A loop tyrosine of the target, a barstar (barnase inhibitor) domain-containing protein from Hymenobacter, lay among aromatic side chains of the starting antibody Fv. The neighboring target strands presented a mixture of charged and hydrophobic residues. All structures and binding changes described here were computed from modelled interfaces, and none was measured.

Target sequence: MALDVYWKNYQTASKLGSIEIDTPLENLLYDFGQQVGFPVDPYGSTRLYPTQWERLIVMADSSGFPTQQLRHIQAAIPADQPQGILILEGD

Starting Fv: VH: EVQLQESGPSLVKPSQTLSLTCSVTGDSITRDYWSWIRKFPGNKLEYMGYIGYDGGTGYHPSLKSRISITRDTSKNQHYLQLSSVTTEDTATYYCANLYLGYWGEGTLVTVSA VL: DIVLTQSPATLSVTPGDSVSLSCRASQSVDEFLHWYQQKSHESPRLLIKYATRLHSGIPSRFSGSGSGTDFTLSINSVETEDFGMYFCQQDRVGPYTFGGGTKLEIK

Structure prediction before any mutation:
């Protein structure tokens, strides 16, 4: 089971990466949803701003969740394209 | 549940500006991209443009000189303006969130002298 | 602009038949190809996103396959409510484009 992360704006779309869905990720996303004020369902669809992804990384780091894949996904955001969103699609 | 509803005049004269409103309930328009799409007679669909969560816009190149998409976040509405219309602009106009798959009911706009 | 070519233009079938609808892109759109259904006097309804993902609330008789340039929407055992227009749509590269549609009609 994977949570796929896409980048989208009007000019392009790309796949940034994927994260294995396991209990640690479910717990992280539940806690994150409480912080940002909307549920983040690892088995559904969620939209996040780049700044919210940064907040997720900070939360993961402070809670001991491995951040390697989260940071890899952040680094894959196209640097030369303005304004887009991350789209999280779960299976 | 997100709902979208188009409103505006159904008849517009050539050379005038077509103006439509999309009213959104169930989500804030500041959290996503919101699009306008039109369907011509003969079932051809054309993506017209969008307004994004930050107010940024993008337009189909063939329409760029005539189209404007704006918003009023306090009313949770976004707007389409298409200037200098001709009979070729007769279509059913939809507002939509393509990512979530929500579309308005559509409104037929006829351009006729 | 990326052109999406749908075939056939019309499919006439009996309820219970299984069918496949084709969408071909003029250049690769990777997995960024989505399928919509539109019945008469209704708004488009999202069926499949990202080529293969069944949208929430869509019956499991619908499925999508393909990547790159060749895509297929399959309906296993067509039901009477399935008749209508089917469109593919790409959002890999702007301007976003739709296919010309396939009409699914009762034989």
């Amino acid at each position: 089971m994977a949570l796929d992360v896409y980048w989208k704006n009007y000019q392009t779309a790309s796949k940034l990466g994927s994260i294995e869905i396991d209990t640690p990720l479910e717990n992280l996303l539940y806690d994150f949803g409480q912080q940002v004020g909307f549920p983040v369902d690892p088995y559904g669809s969620t939209r996040l701003y780049p700044t919210q992804w940064e907040r997720l990384i900070v939360m993961a780091d402070s809670s001991g969740f491995p951040t390697q894949q989260l940071r890899h996904i952040q680094a894959a955001i196209p640097a030369d394209q303005p304004q887009g969103i991350l789209i999280l699609e779960g299976d | 549940e997100v709902q979208l509803q188009e409103s505006g005049p159904s008849l517009v004269k050539p050379s005038q500006t077509l103006s439509l409103t999309c009213s959104v309930t169930g989500d804030s328009i500041t959290r996503d991209y919101w699009s306008w799409i039109r369907k011509f007679p003969g079932n051809k669909l054309e993506y017209m443009g969008y307004i994004g969560y930050d107010g940024g816009t993008g337009y189909h190149p063939s329409l760029k000189s005539r189209i404007s998409i704006t918003r009023d976040t306090s009313k949770n509405q976004h707007y389409l303006q298409l200037s200098s219309v001709t009979t070729e602009d007769t279509a059913t106009y939809y507002c939509a969130n393509l990512y979530l798959g929500y579309w308005g009911e559509g409104t037929l706009v006829t351009v006729s002298a | 602009d990326i052109v999406l070519t749908q075939s056939p233009a019309t499919l006439s079938v009996t309820p219970g038949d299984s069918v496949s609808l084709s969408c071909r892109a003029s250049q690769s759109v990777d997995e960024f190809l989505h399928w919509y259904q539109q019945k008469s006097h209704e708004s488009p309804r999202l069926l499949i996103k990202y080529a293969t993902r069944l949208h929430s609330g869509i019956p499991s008789r619908f499925s999508g396959s393909g990547s790159g340039t060749d895509f297929t929407l399959s309906i296993n055992s067509v039901e009477t409510e399935d008749f209508g227009m089917y469109f593919c749509q790409q959002d890999r590269v702007g301007p976003y484009t739709f296919g010309g549609g396939t009409k699914l009609e009762i034989k």

Heavy- and light-chain residues carry the prefixes H: and L:, target residues carry none, and numbering is sequential along each chain. Each mutant was compared with the parent sequence, the best design up to that point.

The combination H:T30F, H:R31M and L:F32K was flagged for a possible large loss of predicted affinity. No reliable pose emerged. In the parent sequence, H:T30 made a backbone hydrogen bond with Y49, H:R31 touched F38, and L:F32 covered Y6, A13 and S14, a surface that may suit a charged lysine poorly.

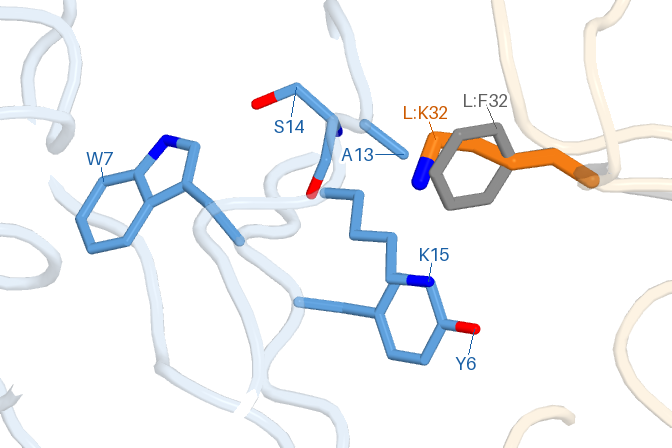
L:F32K, overlaid on the parent pose, near Y6, A13 and S14, with the old side chain gray, the new one orange and target residues blue. Dashes in these pictures mark polar contacts in a single prediction; the text counts only contacts that most of the models share.

On prediction, H:R31N with H:Y33F and L:G94L made binding much weaker. The complex could not be modelled with confidence. H:Y33 had hydrogen-bonded to the Q83 backbone, which phenylalanine's side chain cannot do, and leucine may have disturbed the backbone pairing of L:G94 with Q11.

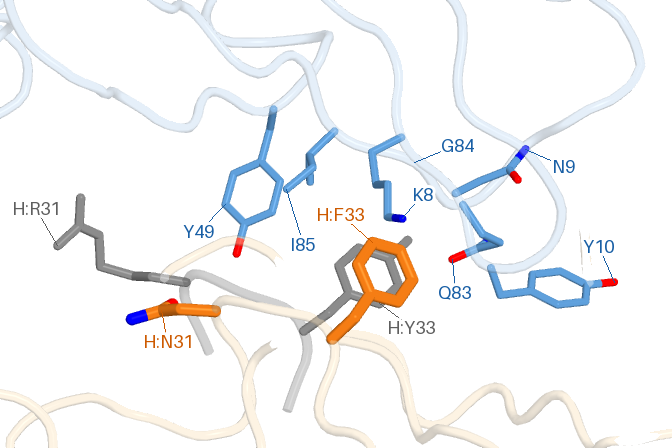
H:Y33F and H:R31N with Y10, Y49, Q83 and I85.

The L:E31L, L:P95A mutant was expected to bind far less strongly. Its placement was uncertain. Leucine could not reproduce the hydrogen bond from L:E31 to Y6, while L:P95, which only grazed Y10, may have helped shape CDR-L3.

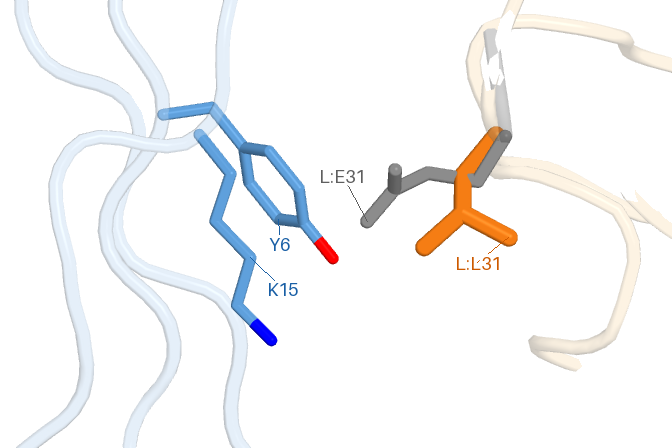
L:E31L beside Y6 and K15.

H:Y99F was flagged for a possible large gain in predicted affinity. This CDR-H3 tyrosine had rested against R47 and I87, whereas phenylalanine contacted K8, Y10, I85 and I87. Removing the hydroxyl probably let the ring settle among these largely nonpolar surfaces. Y10 also gained contact with H:Y33 and a hydrogen bond from H:S35, although L:Y96 lost its contacts with K8 and N9. The mutant became the parent sequence.

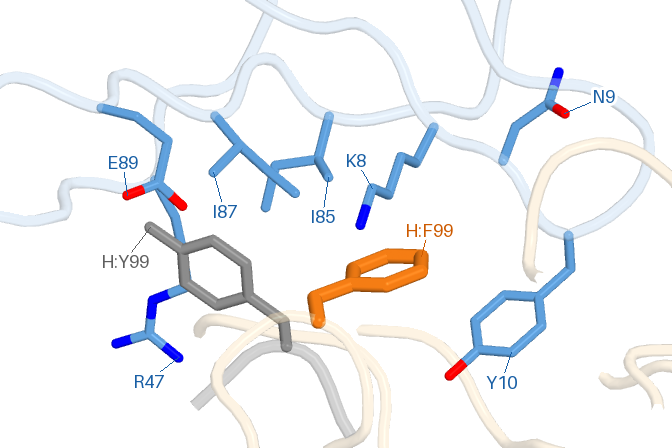
H:Y99F among K8, Y10, R47, I85 and I87.

By the same prediction, H:D27E with H:L100F made binding stronger. In CDR-H1, glutamate preserved the salt bridge to R47. In CDR-H3, leucine had contacted R47 alone, and phenylalanine also reached S45 and I87. Broader coverage was a plausible cause, but the mutations were not separated. Both were carried forward.

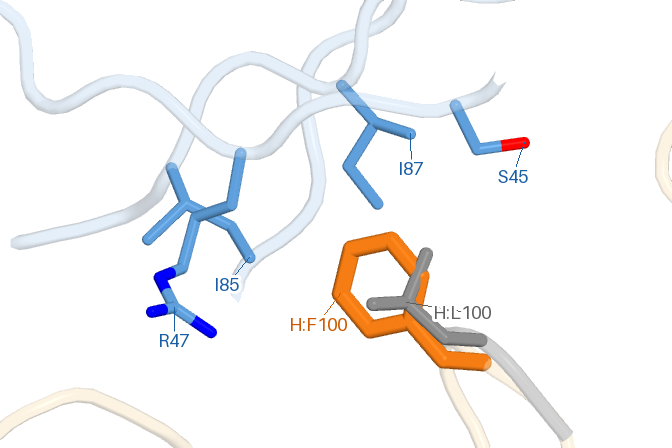
H:L100F with S45, R47 and I87.

The L:F32L, L:H34Q mutant was predicted to bind less strongly. Leucine retained Y6 and A13 but gave up K8 and S14, suggesting that this CDR-L1 position benefited from a broad ring. Glutamine also lost the histidine's marginal contact with K8.

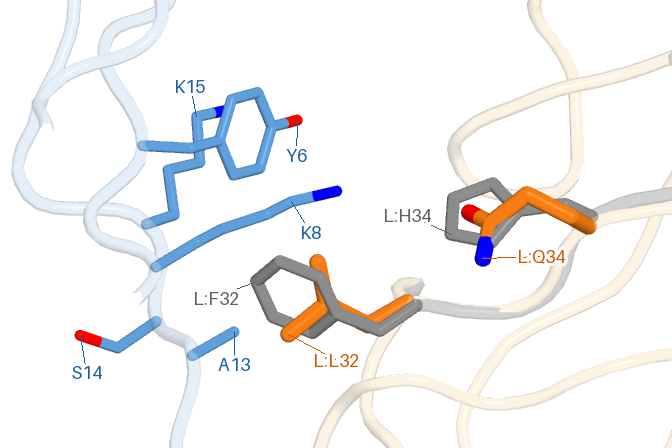
L:F32L and L:H34Q near Y6, K8, A13 and S14.

H:R31N alone was flagged as probably neutral for predicted affinity. Asparagine kept the backbone hydrogen bonds with R47 and Y49 and removed a positive charge near R47. Any relief of repulsion may have been offset by H:D32 no longer lying against R47. The mutation was not retained.

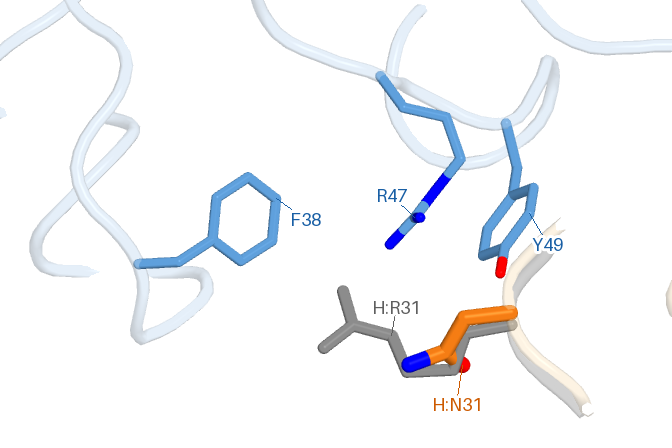
H:R31N near F38, R47 and Y49.

As modelled, L:E31S with L:R92Y made binding much weaker. The short serine lost the hydrogen bond to Y6 and scarcely reached its ring. Tyrosine maintained the main-chain pairing with A13 but lost the additional hydrogen bond that arginine made to that backbone. Either loss could have contributed.

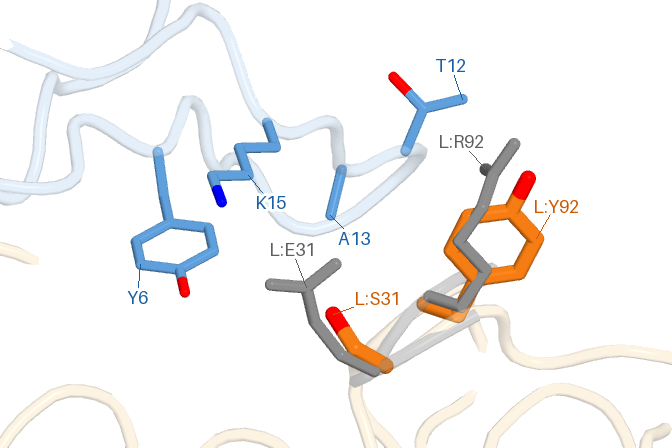
L:R92Y and L:E31S with Y6, T12 and A13.

The H:Y33M, H:F100Y, L:Y96L mutant was expected to bind far less strongly. H:M33 contacted N9 in place of Y10 and I85, and L:L96 contacted Q11 in place of Y10. H:Y100 hydrogen-bonded to R47 but left S45 and I87. The result was consistent with Y10 favoring aromatic neighbors, although no mutation was isolated.

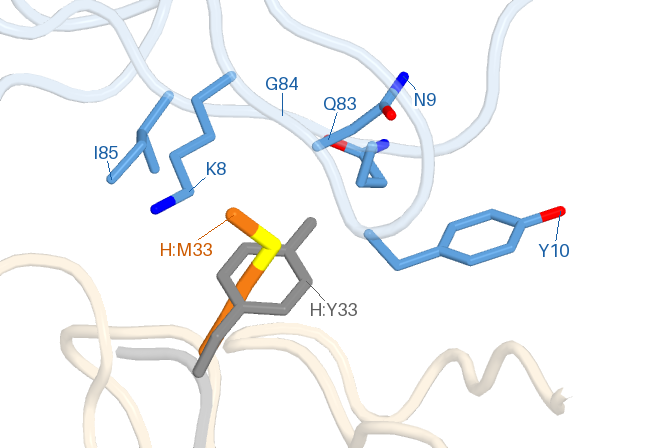
H:Y33M with N9, Y10 and I85.

L:Y50A was flagged for a possible large drop in predicted affinity. This CDR-L2 tyrosine had spanned Y6, K8 and E89 and hydrogen-bonded to K8, whereas alanine made no lasting contact. The backbone bonds of H:R31 to R47 and Y49 also disappeared, so the ring may have helped position the whole Fv.

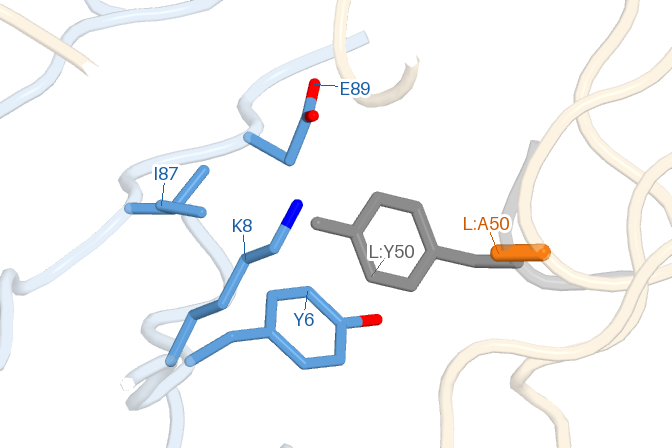
L:Y50A facing Y6, K8 and E89.

In the model, L:R92K left binding about the same. Lysine preserved both the positive charge and the hydrogen bonding to the A13 backbone, which suggested that the guanidinium group was dispensable in this part of CDR-L3. The parent sequence was kept.

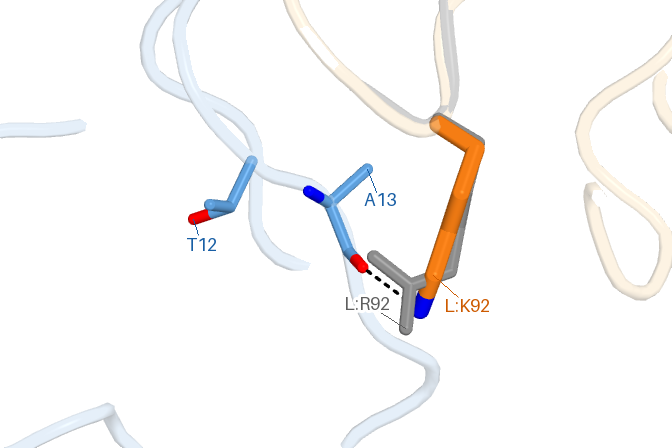
L:R92K beside T12 and A13.

The H:F100I, L:Y50G, L:Y96F mutant was predicted to bind far less strongly. H:I100 reached only R47, L:G50 made no stable contact, and L:F96 stayed against Y10 without the hydrogen bond to its backbone. Given the alanine result, removal of the L:Y50 ring might have been enough to explain the decline.

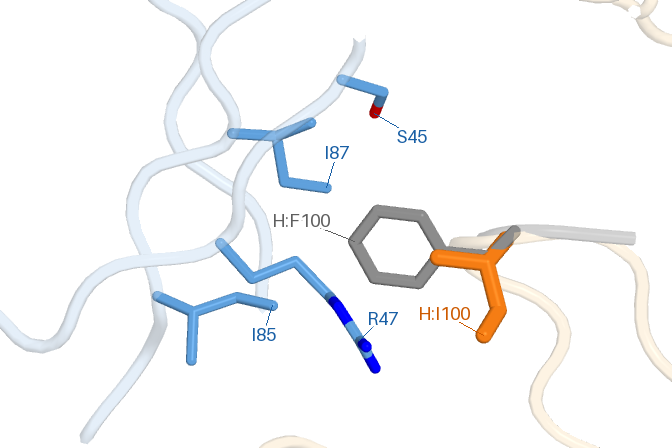
H:F100I with S45, R47 and I87.

L:V93I was flagged as probably making no difference to predicted affinity. Valine and isoleucine both merely brushed Q11, so the added methylene apparently found little to cover. The mutation was not adopted.

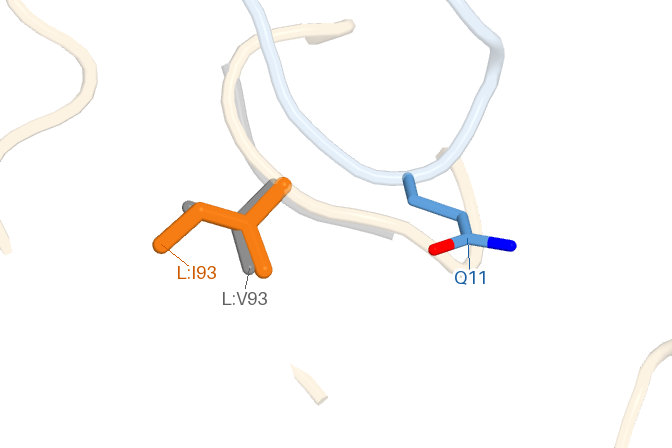
L:V93I next to Q11.

On prediction, L:F32P made binding much weaker. No dependable pose was obtained. Proline removed the ring that had covered Y6, K8, A13 and S14, and its constrained backbone may also have distorted CDR-L1.

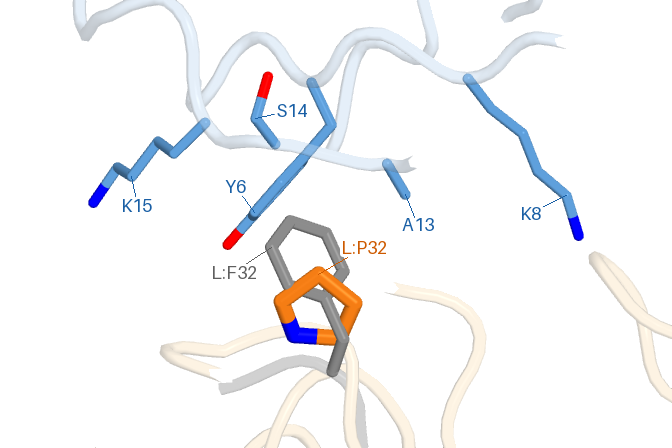
L:F32P with Y6, K8, A13 and S14.

The H:D32K, H:F99I, L:G94Y mutant was expected to bind far less strongly. Its binding mode was unresolved. Lysine replaced a salt-bridge partner of R47 with a like charge, isoleucine removed the ring between K8, Y10, I85 and I87, and tyrosine added bulk where glycine had paired with the Q11 backbone. Any of these could have been responsible.

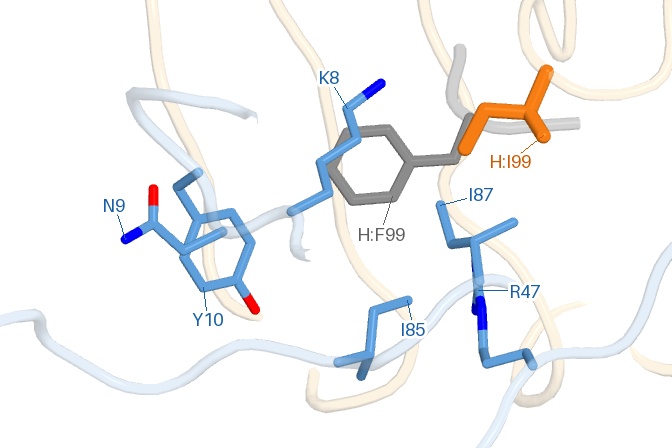
H:F99I among K8, Y10, I85 and I87.

The combination H:I29V, H:R31N and L:R92K was flagged for a possible gain in predicted affinity. Neither residue at H:29 contacted the target steadily, and L:K92 kept the bonds to A13. H:N31 now lay against R47 and hydrogen-bonded to Y49, while H:D32 gained a backbone bond with Y49 and H:F100 reached T46. H:R31N and L:R92K had each been neutral alone, so valine may have adjusted CDR-H1 indirectly, but it was never tested by itself. All three mutations were carried forward.

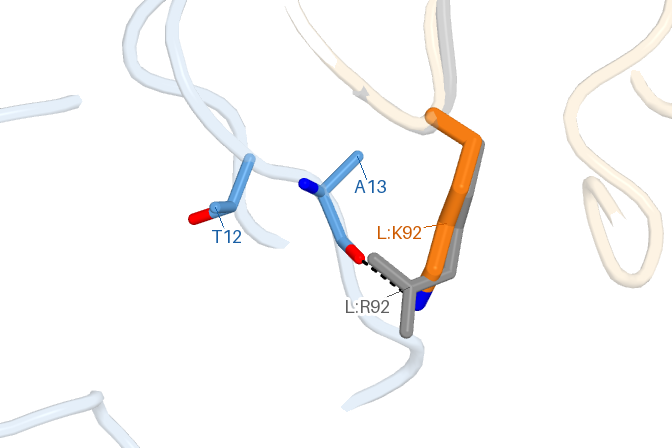
L:R92K with T12 and A13.

In the model, H:F100L with L:E31A and L:Y96R made binding much weaker. The Fv could not be placed reliably. The mutations removed the ring over S45, T46, R47 and I87, the hydrogen-bond partner of Y6, and an aromatic neighbor of Y10. Arginine may also have been unwelcome near K8.

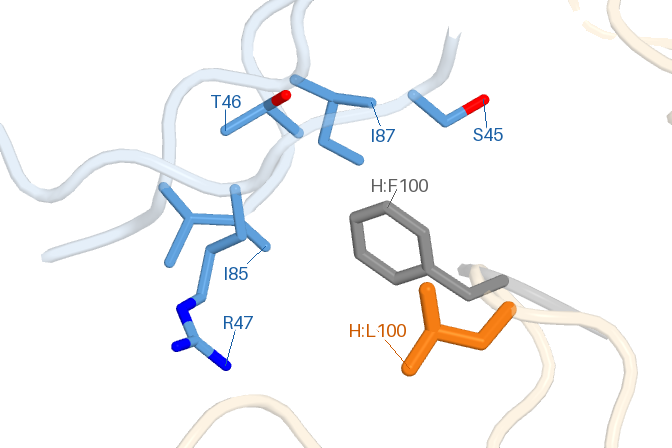
H:F100L, overlaid on the parent pose, with S45, T46, R47 and I87.

The best design overall carried H:D27E, H:I29V, H:R31N, H:Y99F, H:L100F and L:R92K. It was predicted to bind far more strongly than the starting Fv, with a confidently modelled interface.

Final Fv: VH: EVQLQESGPSLVKPSQTLSLTCSVTGESVTNDYWSWIRKFPGNKLEYMGYIGYDGGTGYHPSLKSRISITRDTSKNQHYLQLSSVTTEDTATYYCANLFFGYWGEGTLVTVSA VL: DIVLTQSPATLSVTPGDSVSLSCRASQSVDEFLHWYQQKSHESPRLLIKYATRLHSGIPSRFSGSGSGTDFTLSINSVETEDFGMYFCQQDKVGPYTFGGGTKLEIK

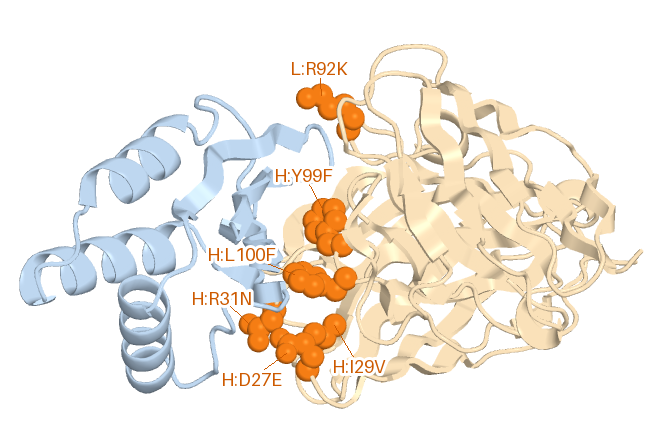
The final complex, with the target pale blue, the binder pale orange and side chains that differ from the start as orange spheres.

Overall, the predictions favored aromatic coverage of this site, bordered by complementary charges. The clearest preferences, from single mutations, were phenylalanine over tyrosine at H:99, facing K8, Y10, I85 and I87, and retention of L:Y50 and L:F32 over Y6 and K8. Combined mutants supported, less directly, phenylalanine at H:100, tyrosines at H:33 and L:96 around Y10, glutamate at L:31 for Y6, and glycine at L:94 beside Q11.

The favored models paired R47 with acidic residues at H:27 and H:32. They also paired K8 with L:D91, E89 with L:K49, and D4 and D91 with L:R53, although those binder positions were never varied. Conservative changes were tolerated at L:92 and L:93, as was asparagine at H:31. The predictions argued against shrinking the interface rings or placing proline at L:32 and, more tentatively, against bulk at L:94 or a positive charge at H:32.